# Mutating a minibinder against single-stranded DNA-binding protein

The target is single-stranded DNA-binding protein: MSGSVNKVILVGNLGKDPEVRRGQSGAKIVSFSLATSDTWNDRVSGERRERTEWHRIVIFNDRLADLAESFLRKGRKVYLEGALQTRKWTGQDGTENYTTEVIVDRFRGELVLLDSRPEGETQF

Starting binder: GGLSKGKLKKIRKRYEKAADKLYKAAKKFKKKNPDVGYSPKQAPKAKILIAAYILSNRLEKYAGRAENPESRAQLEPLAKQADRLIKELKQ

The predicted pose of the binder on its target:
């Protein structure tokens, strides 16, 4: 019985070219960092403020992983849908660390290239 | 939740039309460029390939949300058709 929602929607720009690796089954896994920015005017000073957040994206969805590997590059703007997943790992000094990722998985993920780049806005 | 039979019929019809348009665009491109392999820098081919990946993903998603096997079976062939187009365009 489902009584929860775990869905993330992001629009932002890639910080670097995607990294590609293979999982245990040989399946392609694509990861990259995505920047989102908020801007507002400071209520007291009136100054323009900007805050950038970096999100770690991991694509396990094989179709979208292929798309990302082929067409995503540093600076590219994308829309994506995924889910939050926090994984624990132990550092070399024995310290337990947590990393939160946005997982784009089969059956639930979306990835759409948003770009003023040359192909225009025509979609099939 | 699952998608009802009625909603899946509308989705199937919509994406059948999209798949047909995409396939026709891909055939036209291959006819004009018979000796060209895959290249992300070739804008018309890249556009067709990107659309095919998105279509395939969405069709598989909706097929996975189908409430019964009959409704699922109506969407899976379209997803496979999109996958075949991807394969053909990538050579």
């Amino acid at each position: 019985m489902s009584g929860s929602v775990n869905k993330v929607i992001l629009v932002g720009n890639l910080g670097k070219d995607p990294e590609v690796r293979r999982g245990q089954s040989g399946a392609k896994i694509v990861s990259f960092s995505l920047a989102t920015s908020d801007t507002w005017n400071d209520r007291v000073s009136g100054e323009r403020r900007e805050r950038t957040e970096w999100h770690r994206i991991v694509i396990f969805n094989d179709r979208l992983a292929d798309l990302a590997e082929s067409f995503l590059r540093k600076g590219r703007k994308v829309y994506l849908e995924g889910a939050l997943q926090t994984r624990k790992w132990t550092g070399q000094d024995g310290t337990e660390n947590y990393t939160t990722e946005v997982i784009v998985d089969r059956f639930r993920g979306e990835l759409v290239l948003l770009d003023s780049r040359p192909e225009g806005e025509t979609q099939f | 939740g699952g998608l009802s039979k009625g909603k899946l019929k509308k989705i199937r019809k919509r994406y059948e039309k999209a798949a047909d348009k995409l396939y026709k665009a891909a055939k036209k491109f291959k006819k004009k460029n018979p000796d060209v392999g895959y290249s992300p820098k070739q804008a018309p081919k890249a556009k067709i390939l990107i659309a095919a990946y998105i279509l395939s993903n969405r069709l598989e998603k909706y097929a996975g949300r189908a409430e019964n096997p009959e409704s699922r079976a109506q969407l899976e062939p379209l997803a496979k058709q999109a996958d075949r187009l991807i394969k053909e365009l990538k050579q």

Nothing here was measured; all structures and outcomes are computed predictions.

## Candidate 1: Y53D

The binder's Tyr53, on helix 2, lay against target Arg63, Asp66, Leu67 and Phe71. With Y53D, modelled binding dropped sharply, and no reliable pose emerged. Aspartate probably cost the ring's broad packing while bringing negative charge near target Asp66. The starting design remained the running best.

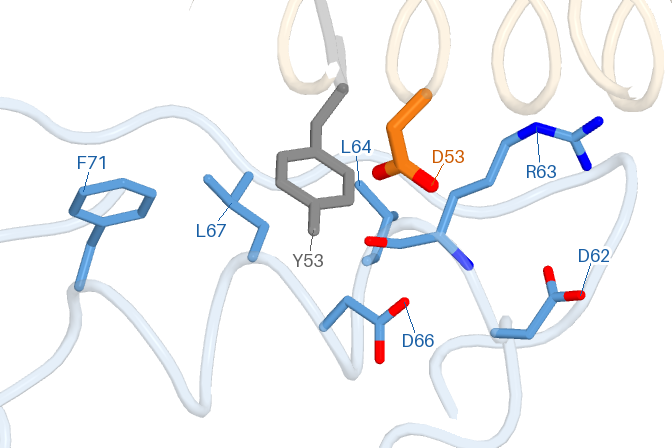
Y53D laid onto the earlier pose, with the old side chain gray, the new one orange, and target residues including Arg63, Asp66, Leu67 and Phe71 blue. Throughout, dashed lines are the polar contacts of just the one model drawn; the text follows the consensus of the predictions, so the two can differ.

## Candidate 2: A18L

Ala18, on binder helix 1, had no stable contact with the target. The A18L change left predicted affinity about the same. Leucine found no partner either, so its extra hydrophobic surface apparently went unused, and it was not kept.

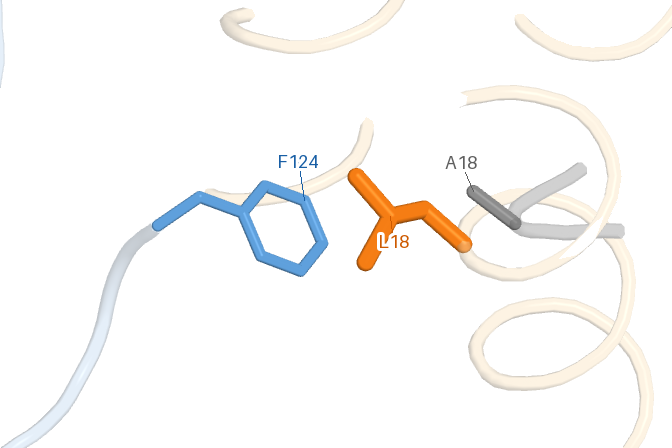
A18L with target Phe124.

## Candidate 3: Y38F

The binder's loop residue Tyr38 rested on target Phe71. With Y38F, which removes the hydroxyl, the binder was expected to bind about equally well. Phe38 made no lasting contact, suggesting that the original packing contributed little here. Tyrosine stayed.

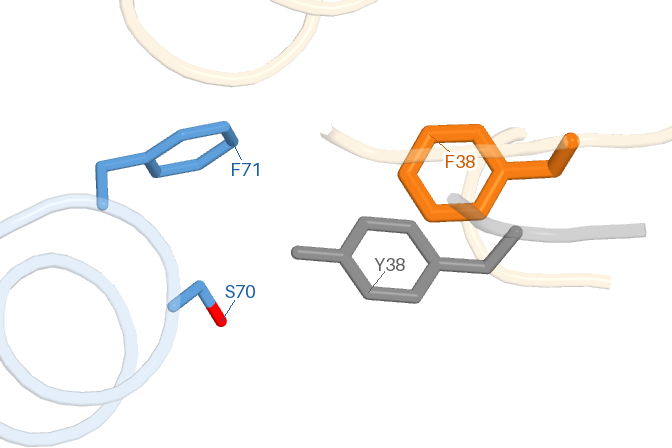
Y38F with target Ser70 and Phe71.

## Candidate 4: L22F

Leu22, on binder helix 1, touched target Phe124. When L22F was tried, predicted binding fell, and the mutation was dropped. Phe22 still met Phe124, so the contacts don't explain the loss, though a larger, stiffer ring may have fitted less comfortably.

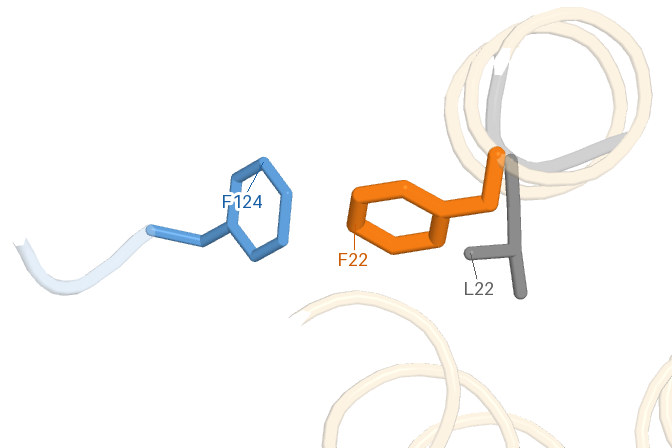
L22F with target Phe124.

## Candidate 5: R58E and D83Q

Binder Arg58 (helix 2) formed a salt bridge with target Glu110, as binder Asp83 (helix 3) did with target Arg63. Together, R58E and D83Q greatly decreased predicted affinity and left no dependable pose. The first likely turned attraction into repulsion and the second neutralized a partner for Arg63, but their effects can't be separated. Neither was kept.

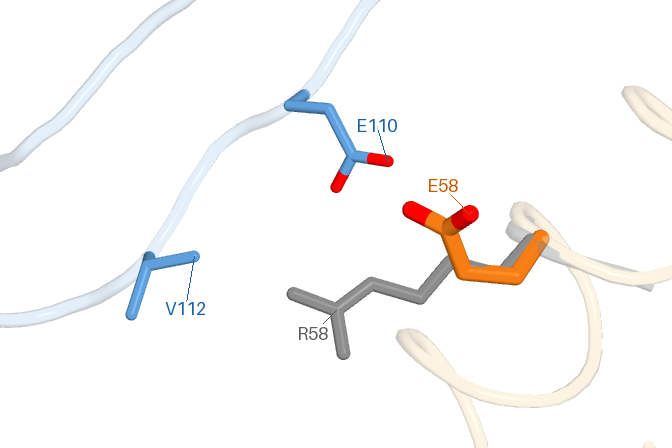
R58E laid onto the earlier pose, with target Glu110 and Val112.

## Candidate 6: G64H

Gly64, on binder helix 2, only grazed target Phe107. With G64H, the binder was predicted to bind better. His64 settled against Phe107, plausibly giving that aromatic ring a flat packing surface that glycine could not supply. This became the running best.

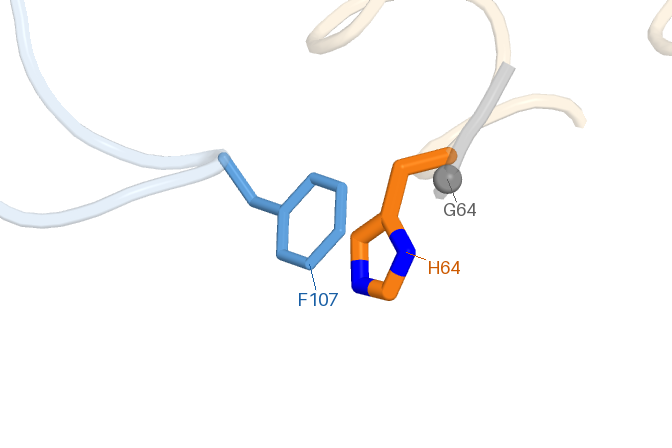
G64H with target Phe107.

## Candidate 7: A51E

In the running best, Ala51 on helix 2 had no consistent target contact. With A51E, modelled binding held steady. Glutamate engaged nothing either, which may be why the charge was tolerated. Alanine stayed.

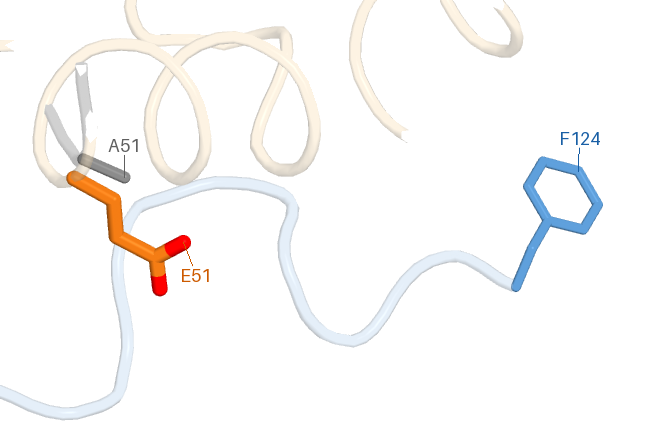
A51E with target Phe124.

## Candidate 8: A46S

Ala46, on binder helix 2, sat against target Phe71. The A46S change did not appreciably alter predicted affinity. Serine kept the contact, probably because it is close to alanine in size, but it was not carried forward.

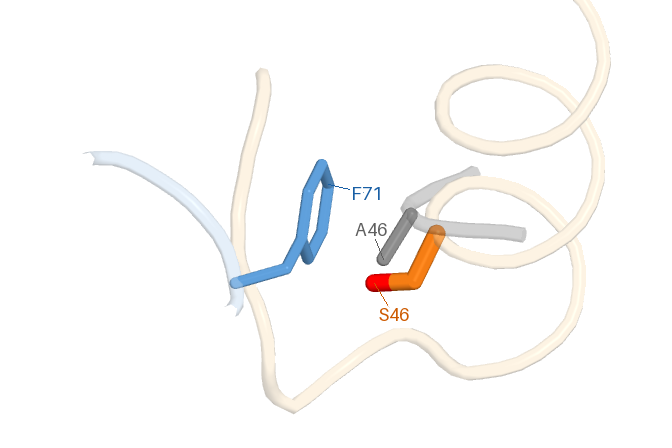
A46S with target Phe71.

## Candidate 9: A46G

A46G removed the methyl group from the same binder alanine beside target Phe71. The binder was expected to bind about as well as the running best. Gly46 only brushed the ring, so the methyl seemed to matter little. The running best was unchanged.

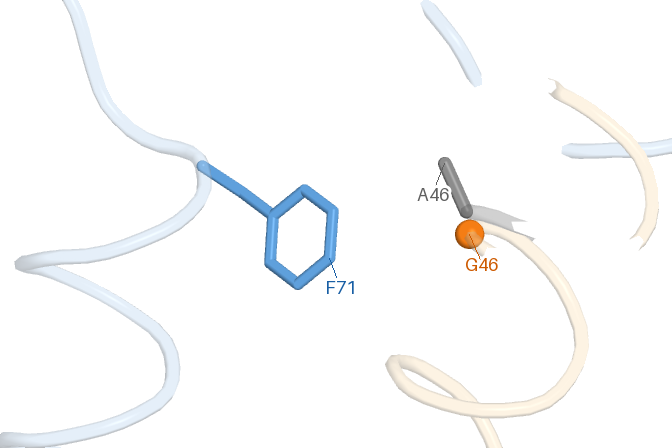
A46G with target Phe71.

## Candidate 10: E60D and A79I

Binder Glu60 (helix 2) lay against target Arg63, Arg106 and Phe107, forming salt bridges with both arginines. Binder Ala79 (helix 3) had no regular target partner. With E60D and A79I, predicted binding rose, and both joined the running best.

Asp60 kept the salt bridges and the packing with Arg63 and Phe107, while Ile79 lightly touched Arg63. Packing against Arg106 disappeared, as did that between binder Lys61 and target Arg108. A shorter acid may hold its partners with less loss of flexibility, or isoleucine may add useful bulk; neither mutation was tested alone.

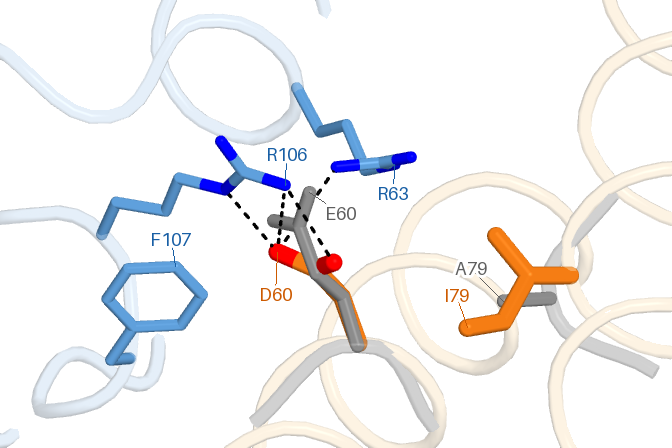
E60D and A79I with target Arg63, Arg106 and Phe107.

## Candidate 11: Y53A and N57L

On binder helix 2, Tyr53 covered target Arg63, Asp66 and Leu67. A turn along, Asn57 touched target Arg63 and Leu64 and hydrogen-bonded to Asn61 and the Gly109 backbone. Making Y53A and N57L cut predicted affinity drastically, with no convincing pose, and the pair was discarded. Losing both the ring and the hydrogen-bonding amide probably stripped the center of the interface.

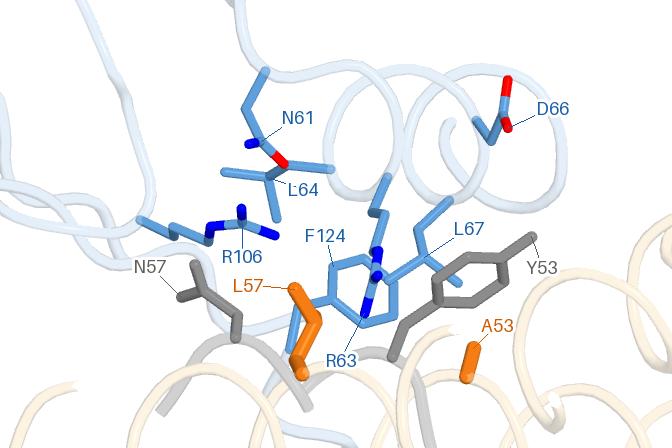
Y53A and N57L laid onto the earlier pose, with target residues including Asn61, Arg63, Leu64, Asp66 and Leu67.

## Candidate 12: I50F and Y53R

Binder Ile50, on helix 2, nestled among target Leu67, Phe71 and Leu113, while binder Tyr53 met target Arg63, Asp66 and Leu67. With I50F and Y53R, the binder was predicted to bind far worse and could not be placed reliably. Phenylalanine may have crowded the hydrophobic patch, and arginine may have replaced the ring poorly. Neither was kept. Every candidate lacking Tyr53 had fared badly, although only Y53D isolated that position.

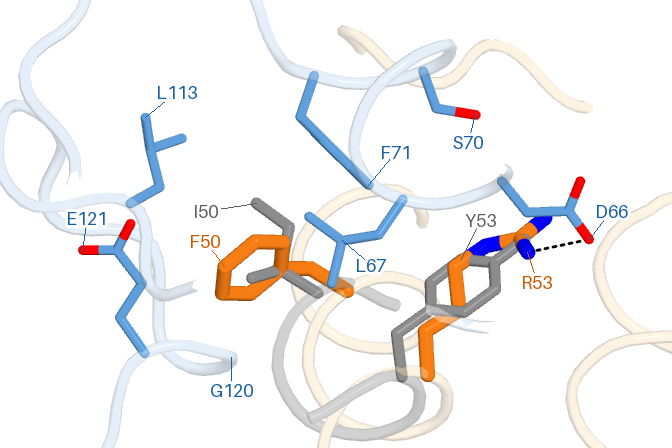
I50F and Y53R laid onto the earlier pose, with target residues including Asp66, Leu67, Phe71 and Leu113.

## Candidate 13: A43E

Ala43, early in binder helix 2, made no persistent target contact. When A43E was tried, computed binding stayed level. Glu43 also lacked a partner, so its charge presumably had little to act on. It was not retained.

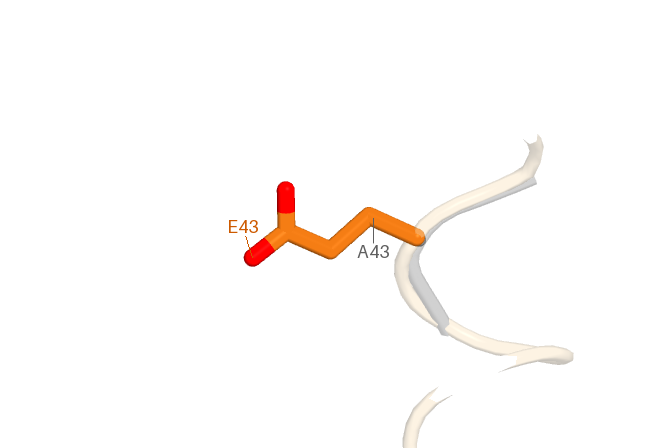
A43E, with no target residue close enough to draw.

## Candidate 14: Y38F

The binder's loop residue Tyr38 still rested on target Phe71, now in a design carrying G64H, E60D and A79I. Here Y38F greatly increased predicted affinity and became part of the running best.

The pose shifted, and Phe38 lay against target Arg73. On binder helix 1, Asp20 gained a salt bridge and Ala19 a backbone hydrogen bond to target Arg63, while Tyr23 hydrogen-bonded to the backbone of target Asp62. Binder Tyr53 lost its packing with target Arg63, and binder Arg58 lost its packing and salt bridge with target Glu110.

The gain probably came from this wider rearrangement. Since the same mutation was neutral in candidate 3, its benefit appeared to depend on one or more of the mutations adopted in between.

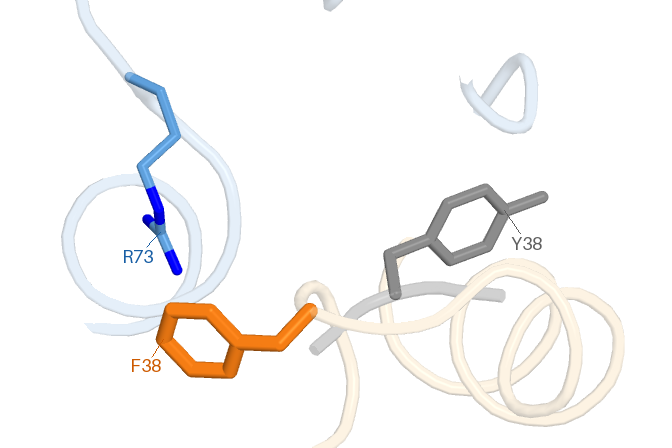
Y38F with target Arg73, the old binder laid onto the new pose.

## Candidate 15: E67D

Glu67, in a binder loop, had no sustained contact with the target. With E67D, the binder was expected to bind about equally well. Asp67 likewise engaged nothing, so shortening the acid likely went unfelt at the interface. Glutamate stayed.

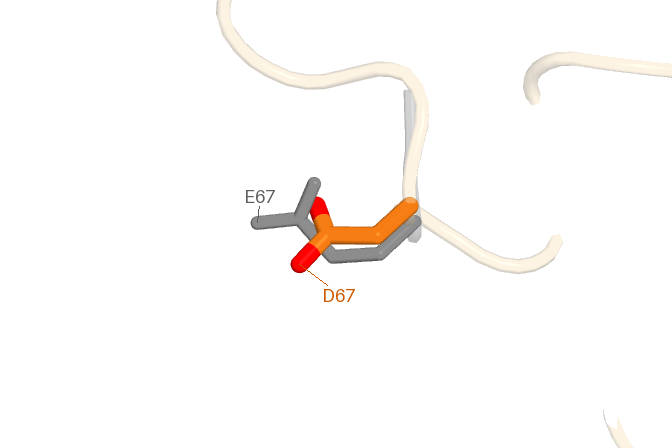
E67D, with no target residue near enough to show.

## Candidate 16: F38Q and N57L

Binder Phe38 leaned from its loop onto target Arg73. Binder Asn57, on helix 2, touched target Leu64 and hydrogen-bonded to Asn61 and the Gly109 backbone. With F38Q and N57L, modelled binding dropped, and neither was kept.

Gln38 only skimmed Arg73, and Leu57 kept Leu64 but lost the hydrogen bonds. Binder Ile50, Asp60 and Lys61 also lost packing with target Leu67, Arg63 and Phe107, respectively. The interface seemed to loosen broadly, and either mutation could have contributed.

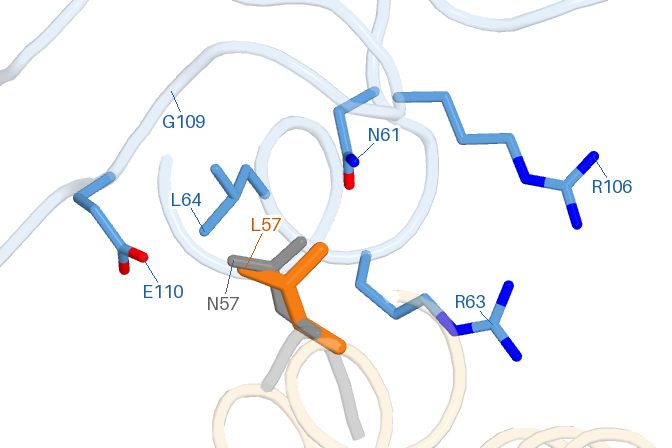
N57L with target residues including Asn61, Leu64 and Gly109.

## Candidate 17: I50L

Ile50, on binder helix 2, now contacted target Leu67, Phe71, Leu113 and Phe124. The I50L change left predicted affinity essentially unaltered. Leucine kept all but Phe124, and binder Tyr53 regained target Phe71, suggesting an even trade with a similarly sized hydrophobic side chain. Isoleucine stayed.

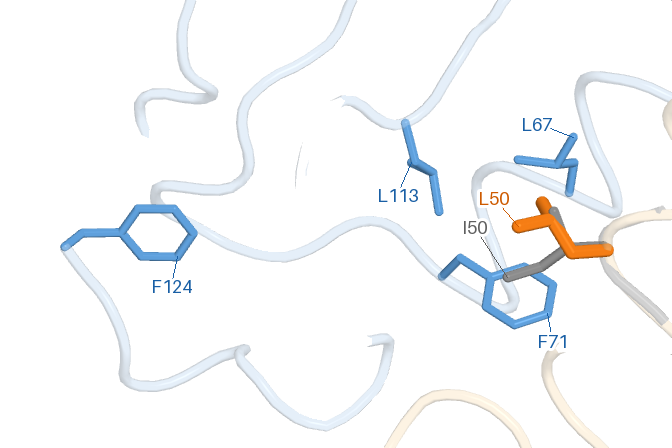
I50L with target Leu67, Phe71, Leu113 and Phe124.

## What this target wants from a binder

The overall best was candidate 14, carrying Y38F, E60D, G64H and A79I. It was predicted to bind far better than the start, with a confidently modelled interface.

Final binder: GGLSKGKLKKIRKRYEKAADKLYKAAKKFKKKNPDVGFSPKQAPKAKILIAAYILSNRLDKYAHRAENPESRAQLEPLIKQADRLIKELKQ

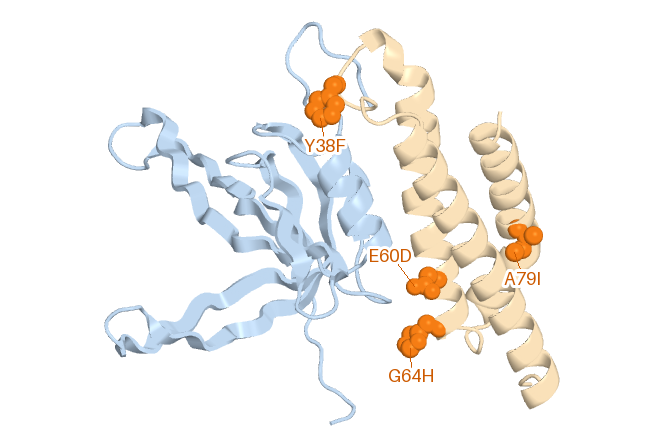
The final complex, with the target pale blue, the binder pale orange and the side chains that differ from the start as orange spheres.

The predictions favor hydrophobic cover over target Leu67, Phe71 and Leu113. That means isoleucine or leucine at binder position 50, with Tyr53 alongside, spanning target Asp66 and Leu67. They also appear to favor asparagine at binder position 57 for hydrogen bonds to target Asn61 and Gly109, although it was never mutated alone.

Around target Arg63 and Arg106, the favored design supplies acids: Asp20 pairs with the former and Asp60 with the latter. Asp60 arrived with Ile79, so credit for that step remains unresolved. Rings are favored at the flanks, with binder His64 on target Phe107 and, in the shifted pose, binder Phe38 on target Arg73.

The predictions argue against replacing binder Tyr53, against phenylalanine at binder position 22, and against the pairs R58E with D83Q and F38Q with N57L. Small residues at binder position 46 looked interchangeable, and single mutations at positions that lacked a target contact offered no predicted gain.